Engineer: The target is a bacterial YCII-related domain-containing protein: MPVYVITYEHPNEAGWHEHLGPHIDWLRAQLSDGSLLASGPLTDASQKEALLIINAPDRTVLDTLIRKDPYATEGLIENMVVREWDPIFGAFNEHSSMPG

The starting minibinder is: QRLTIRELYDRYMRILRELEERGGDDENIRNLFRYSDRNYREAVEKYGDPDVKPISLSDFGMPI

Structure prediction before any mutation:
Amino acid sequence: MPVYVITYEHPNEAGWHEHLGPHIDWLRAQLSDGSLLASGPLTDASQKEALLIINAPDRTVLDTLIRKDPYATEGLIENMVVREWDPIFGAFNEHSSMPG
Amino acid sequence: QRLTIRELYDRYMRILRELEERGGDDENIRNLFRYSDRNYREAVEKYGDPDVKPISLSDFGMPI
């Protein structure tokens, strides 16, 4: 099952703060379901940016999960980049094409 | 509307307490509490009195 690395910006600070609680509810649900592998801010960016690592069967399912994020439904996400990633070496190896 | 450092911190803590109440106290939520405490300290060090100097959310770190 593919692993996706997602980055995005959230420049609307008031909206981001207003919807933070429901957003964390969504993150916790994805953790519980096993789809979310990691989430956190990019700390060296000049803009407020986040990185998520999500395991999903394909891009259609991934896009469906993201559309349910309150930040997405409120239009707070900008400049989203989605890349497919194969974590062959390191802590995420069990989610790679070569687990073991 | 701009808020003081203390007002931003208090809002964050309220959100985290509500999340804890409805979803339990786990390592992820505890990390968010620690992250918020650190961001408060760093904001006070950088910008001064937490009760009178307004800041933006970009000056107070977001946990995620």
């Amino acid at each position: 099952m593919p692993v996706y690395v997602i980055t995005y910006e959230h420049p609307n600070e008031a909206g981001w703060h207003e919807h933070l609680g429901p957003h964390i509810d969504w993150l916790r649900a994805q953790l519980s379901d096993g789809s979310l592998l990691a989430s956190g801010p990019l700390t060296d960016a000049s803009q407020k940016e986040a990185l998520l690592i999500i395991n999903a069967p394909d891009r259609t399912v991934l896009d469906t999960l993201i559309r349910k994020d309150p930040y997405a439904t409120e239009g707070l996400i900008e400049n989203m980049v989605v890349r497919e990633w194969d974590p062959i070496f390191g802590a995420f190896n069990e989610h790679s094409s070569m687990p073991g | 509307q701009r808020l003081t450092i203390r007002e931003l911190y208090d809002r964050y803590m309220r959100i985290l307490r509500e999340l804890e109440e409805r979803g339990g106290d786990d390592e992820n939520i505890r990390n968010l509490f620690r992250y918020s405490d650190r961001n408060y300290r760093e904001a006070v060090e950088k910008y001064g009195d937490p009760d009178v100097k307004p800041i933006s959310l970009s000056d107070f770190g977001m946990p995620i």

Analyst: Every structure and change in binding discussed here is computed, not measured.

Engineer: The first round puts serine in place of the binder's Leu19. What happens?

Analyst: The mutation is predicted to be beneficial and is kept. Leucine, in the first helix, lies against the target's Gly21 and Ile24. Serine gives that up but adds a side-chain hydrogen bond to target Arg28 alongside the existing backbone one, which may explain the gain.

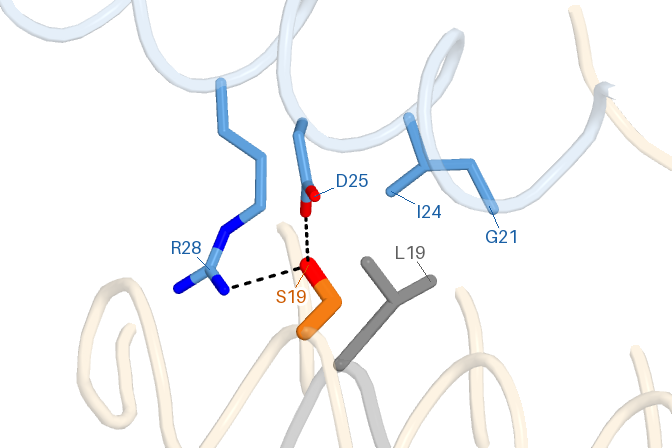
Serine (orange) in place of Leu19 (gray), with target Gly21, Ile24, Asp25 and Arg28 in blue. These views use one predicted model apiece and draw its polar contacts as dashes; some don't hold up in repeat predictions, and the text doesn't count them.

Engineer: What about glutamine in place of Leu32, in the second helix?

Analyst: The predicted effect is negative, so leucine stays. It rests against target Ile24, whereas glutamine finds no steady partner. A polar amide probably suits that hydrophobic spot poorly.

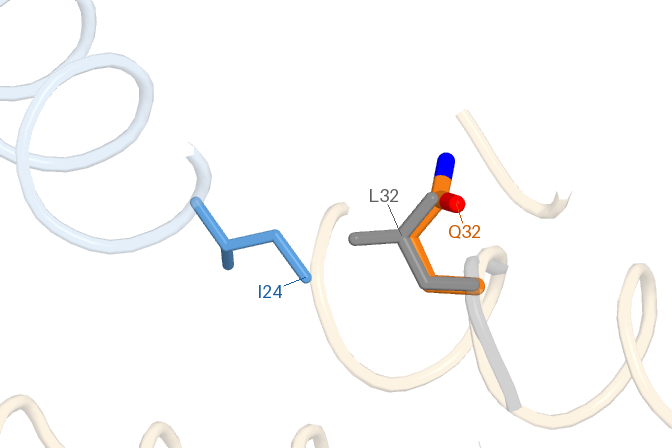
Glutamine in place of Leu32, with target Ile24.

Engineer: And lysine in place of Arg22, with aspartate in place of Gly61?

Analyst: The pair is predicted to be neutral, and the incumbent stands. Lysine preserves the first helix's salt bridge to target Asp25. In the tail loop, aspartate meets target Trp16 and pairs with Lys48, which glycine only grazes. The binder's Ile64 loses several contacts, perhaps offsetting this.

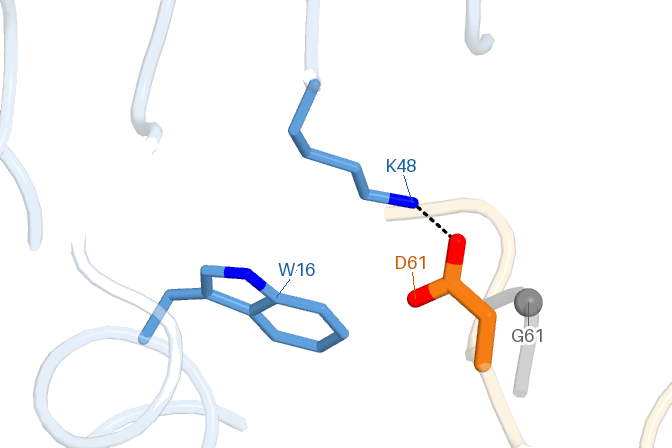
Aspartate in place of Gly61, with target Trp16 and Lys48.

Engineer: How about arginine in place of Glu20 and proline in place of Leu57?

Analyst: This is expected to be a stronger binder, and both mutations carry forward. Position 20 hardly reaches target Arg28 either way. Proline keeps leucine's contacts with target Glu13 and His17 and adds Trp16, while the binder's Arg11 gains a hydrogen bond to His17. Proline may steady the tail loop, though neither mutation is tested alone.

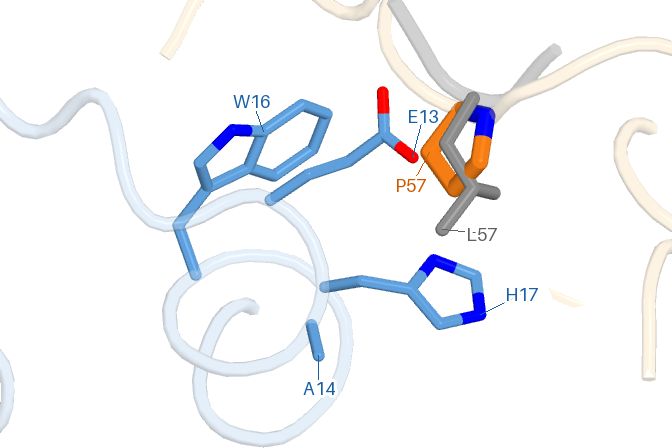
Proline in place of Leu57, with target Glu13, Ala14, Trp16 and His17.

Engineer: Next is tyrosine in place of Arg20, with glycine in place of Pro57.

Analyst: Predicted binding is about unchanged, so neither is adopted. Tyrosine also just brushes target Arg28. Glycine trades proline's packing for a backbone hydrogen bond to target Glu13. Elsewhere, the binder's Arg11 and Ser58 lose hydrogen bonds while its Ile15 and Tyr35 gain packing, so the changes may cancel.

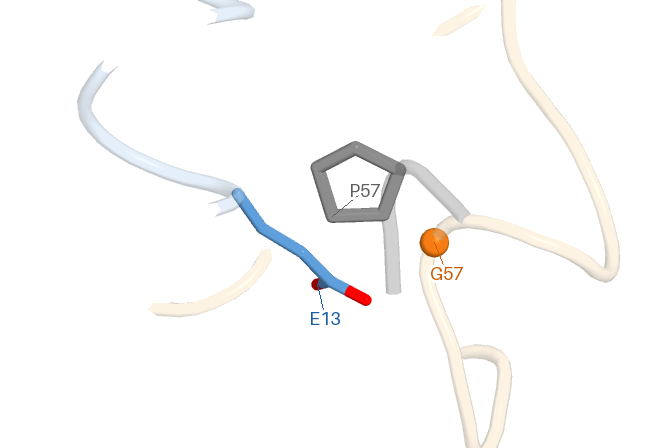
Glycine in place of Pro57, with target Glu13 and the old binder laid onto the new pose.

Engineer: What does tyrosine in place of Asp26 do?

Analyst: It is predicted to be strongly deleterious and is dropped. Aspartate, in the loop after the first helix, forms a salt bridge with target Arg28. Uncharged tyrosine makes no lasting contact, suggesting that the charge pair is an important anchor.

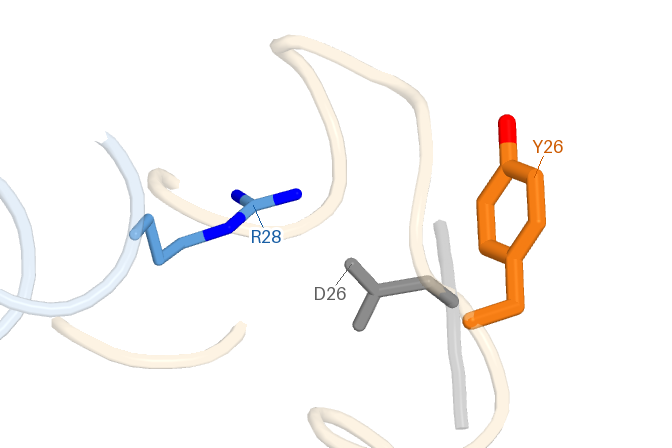
Tyrosine in place of Asp26, with target Arg28.

Engineer: And aspartate in place of both Asn28 and Pro63?

Analyst: The predicted effect is positive, making this the incumbent. The binder's residue 28, in the second helix, touches target Leu31 as before. In the tail, proline's contact with target Pro41 gives way to aspartate lying against Trp16 and forming a salt bridge with Lys48. That bridge is a plausible cause, but the round cannot separate the two mutations.

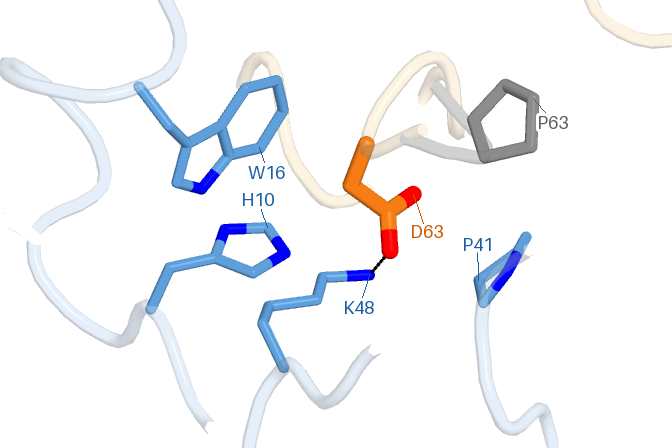
Aspartate in place of Pro63, with target His10, Trp16, Pro41 and Lys48.

Engineer: What follows from aspartate in place of Ser19 and leucine in place of Arg20?

Analyst: The variant is expected to be a much weaker binder and is set aside. Serine by now hydrogen-bonds to both Asp25 and Arg28 of the target. Aspartate gains a salt bridge to Arg28 but brings its negative charge close to Asp25, and repulsion may dominate. Position 20 stays peripheral, though leucine could contribute.

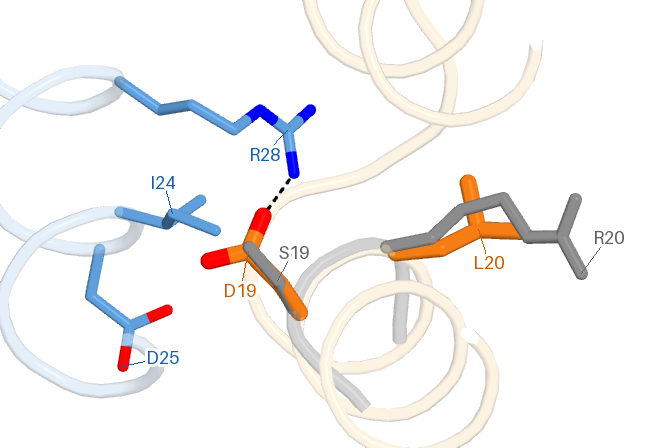
Aspartate in place of Ser19 and leucine in place of Arg20, with target Ile24, Asp25 and Arg28.

Engineer: In the tail, what about lysine in place of Ser56 and isoleucine in place of Met62?

Analyst: Together they have a large negative predicted effect, so the incumbent holds. Lysine loses serine's hydrogen bond to target Glu13 and forms no salt bridge, despite its charge. The binder's Pro57 also leaves Glu13. Isoleucine settles against target Leu20, which methionine only skims, but that apparently cannot compensate.

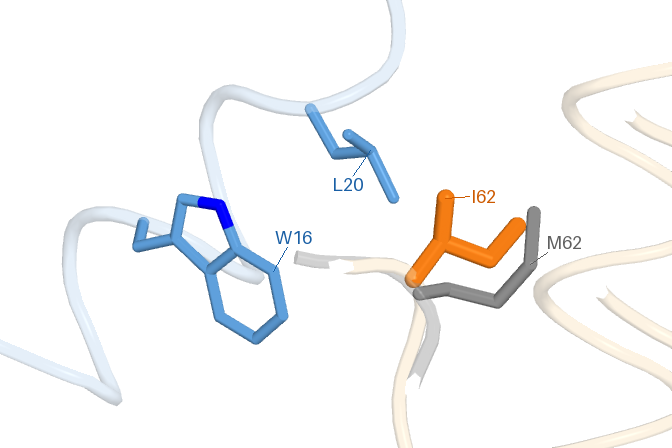
Isoleucine in place of Met62, with target Trp16 and Leu20.

Engineer: Then tryptophan in place of Gly23, with tyrosine in place of Pro57?

Analyst: That combination is predicted to be highly deleterious and is discarded. Where glycine scarcely meets target Arg28, tryptophan covers Arg28, Ala29 and Ser32. Tyrosine adds target Ala14 to proline's contacts. However, hydrogen bonds vanish between binder Arg11 and target His17, and between binder Ser19 and target Asp25. The added bulk may displace these polar pairs.

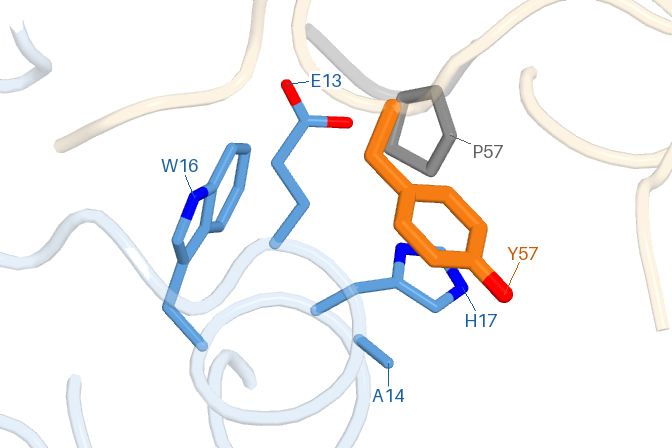
Tyrosine in place of Pro57, with target Glu13, Ala14, Trp16 and His17.

Engineer: And leucine in place of Gly23, alone?

Analyst: A much weaker binder is expected, so glycine remains. Leucine adds packing against target Asp25 and Arg28, so the contacts don't explain the loss. Possibly the end of the first helix needs glycine's backbone freedom.

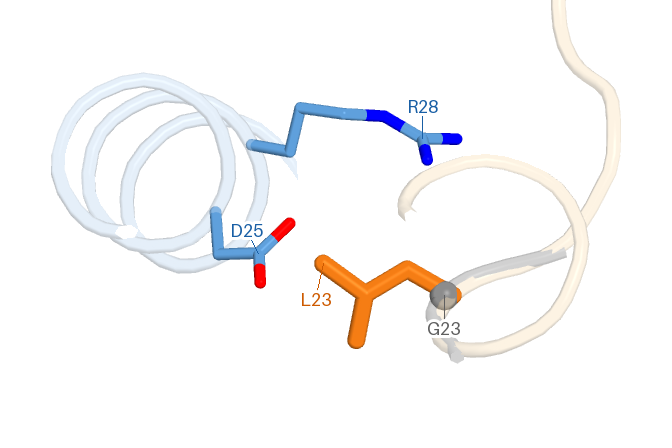
Leucine in place of Gly23, with target Asp25 and Arg28.

Engineer: How do alanine in place of Leu16 and glutamate in place of Asp28 fare?

Analyst: The predicted effect is strongly negative, and neither is kept. In the incumbent, Leu16 in the first helix grazes target Ile24, and Asp28 lies against target Leu31. The variant cannot be placed reliably on the target, leaving its contacts unknown. Losing leucine might loosen the binder's fold, but either mutation could be responsible.

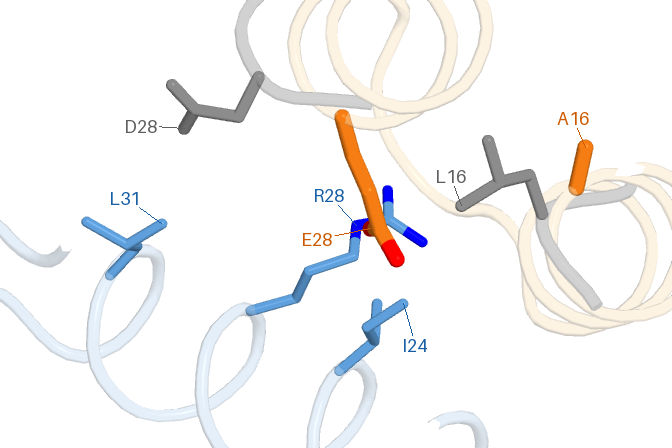
Alanine in place of Leu16 and glutamate in place of Asp28, laid onto the earlier design's pose, with target Ile24, Arg28 and Leu31.

Engineer: What about tyrosine in place of Gly24?

Analyst: It is predicted to be severely deleterious, and the incumbent stays. This loop glycine hydrogen-bonds through its backbone to target Arg28. With tyrosine, no trustworthy binding arrangement emerges. The turn may require a shape that glycine adopts more easily.

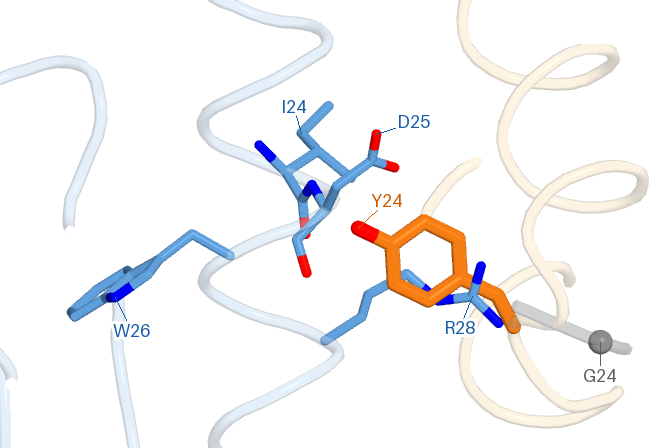
Tyrosine in place of Gly24, laid onto the earlier design's pose, with target Ile24, Asp25, Trp26 and Arg28.

Engineer: Next come phenylalanine in place of Tyr12 and glutamine in place of Ser19.

Analyst: This is expected to be a far weaker binder and is not retained. In the first helix, phenylalanine still rests on target His17 and Leu20 but lacks the hydroxyl that bonds to His17. The binder's Arg11 loses that histidine too. Glutamine reaches target Gly21, Ile24 and Asp25 but drops serine's bonds to Arg28. Either set of losses could matter.

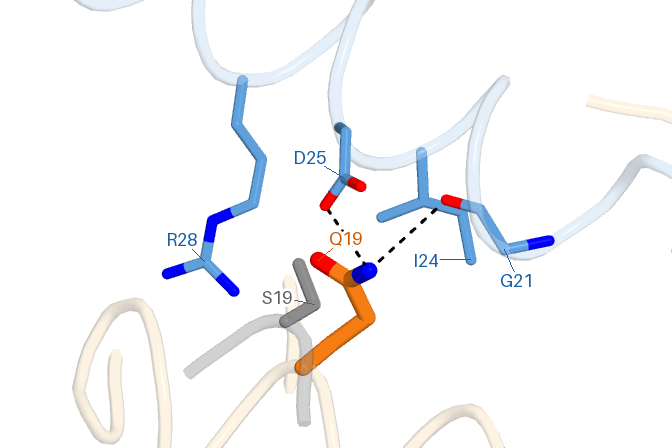
Glutamine in place of Ser19, with target Gly21, Ile24, Asp25 and Arg28.

Engineer: And valine in place of Pro57?

Analyst: Its predicted effect is sharply negative, so proline stays. Valine keeps the contacts with target Trp16 and His17 but loses Glu13, and the binder's Ser56 and Ser58 each lose a hydrogen bond to that glutamate. Since glycine is tolerated in an earlier pair, loop shape probably matters more here than hydrophobicity.

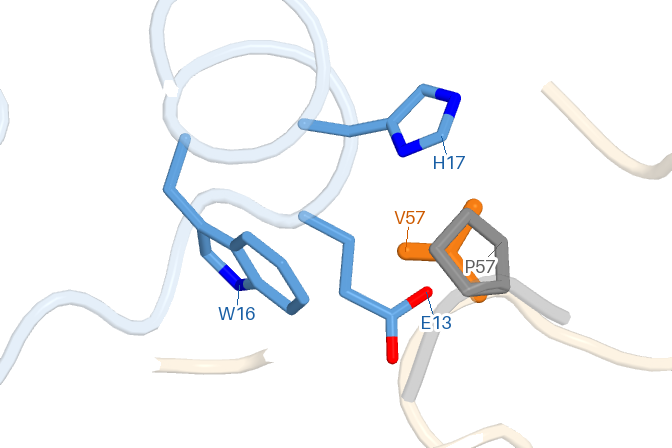
Valine in place of Pro57, with target Glu13, Trp16 and His17.

Engineer: What happens with methionine in place of Ser58?

Analyst: The mutation is predicted to be deleterious and is left out. Serine bonds to target Glu13 through both backbone and hydroxyl. Methionine instead leans on Glu13 and Lys48, with a backbone bond to the latter. Nonpolar contact seems a poor substitute for hydrogen bonds to a carboxylate.

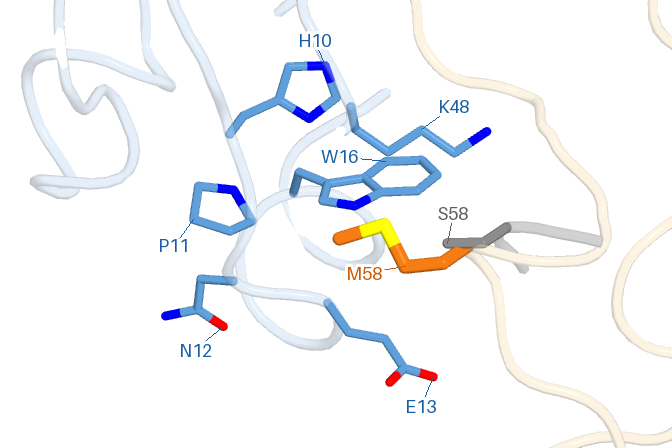
Methionine in place of Ser58, with target residues including Glu13, Trp16 and Lys48.

Engineer: How about leucine in place of Gln1?

Analyst: A stronger binder is expected, and it becomes the incumbent. Glutamine at the amino terminus has no stable target contact, while leucine nestles against target Ala14 and His17. Covering that methyl group and ring probably adds favorable burial without disturbing other contacts.

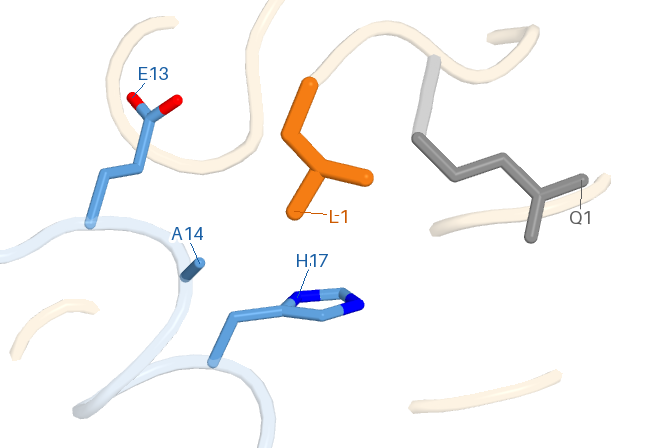
Leucine in place of Gln1, with target Glu13, Ala14 and His17.

Engineer: And tyrosine in place of Ser19?

Analyst: The predicted effect is large and negative, so serine is retained. Serine links target Asp25 and Arg28, whereas the tyrosine variant has no dependable placement. Its ring is presumably too big, consistent with leucine and glutamine also appearing in less favored designs.

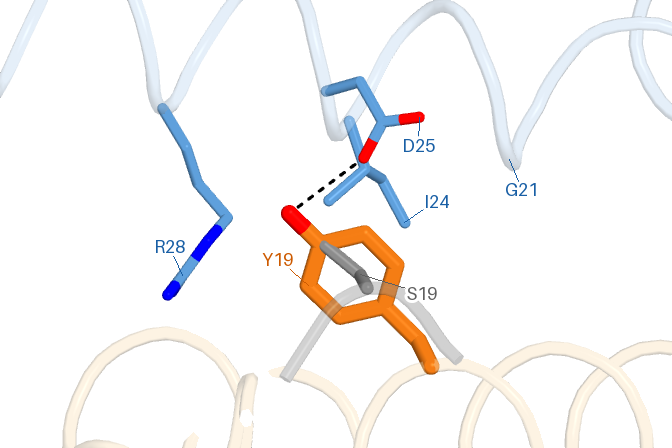
Tyrosine in place of Ser19, with target Gly21, Ile24, Asp25 and Arg28.

Engineer: Which design comes out best overall?

Analyst: The one carrying Leu1, Ser19, Arg20, Asp28, Pro57 and Asp63. It is expected to be a much stronger binder than the starting design, and its interface is predicted with confidence.

Its sequence is: LRLTIRELYDRYMRILRESRERGGDDEDIRNLFRYSDRNYREAVEKYGDPDVKPISPSDFGMDI

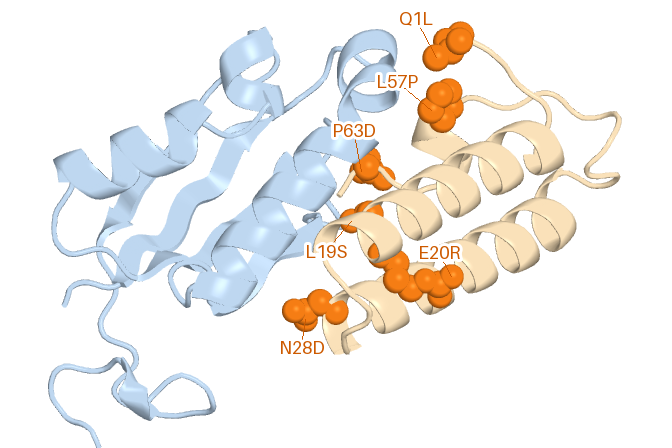
The final complex, with the target pale blue, the binder pale orange and side chains that differ from the start as orange spheres.

Engineer: So what does this target want from a binder?

Analyst: Around target Asp25 and Arg28, the predictions favor a close polar fit: a small, neutral serine at binder position 19, a positive side chain at 22, aspartate at 26, and glycines at 23 and 24. Target His17 is best served by hydrogen bonds from the binder's Arg11 and Tyr12, with Leu1 packed alongside. Binder position 32 favors hydrophobic leucine over glutamine.

In the tail, they favor Ser56 and Ser58 bonding to target Glu13, with proline between them lying against target Trp16 and His17. Aspartate at 63 complements target Lys48, though its benefit is only seen in a pair.

They argue against bulk at binder positions 19, 23 and 24, negative charge beside target Asp25, valine at 57, and giving up established hydrogen bonds or salt bridges for extra packing.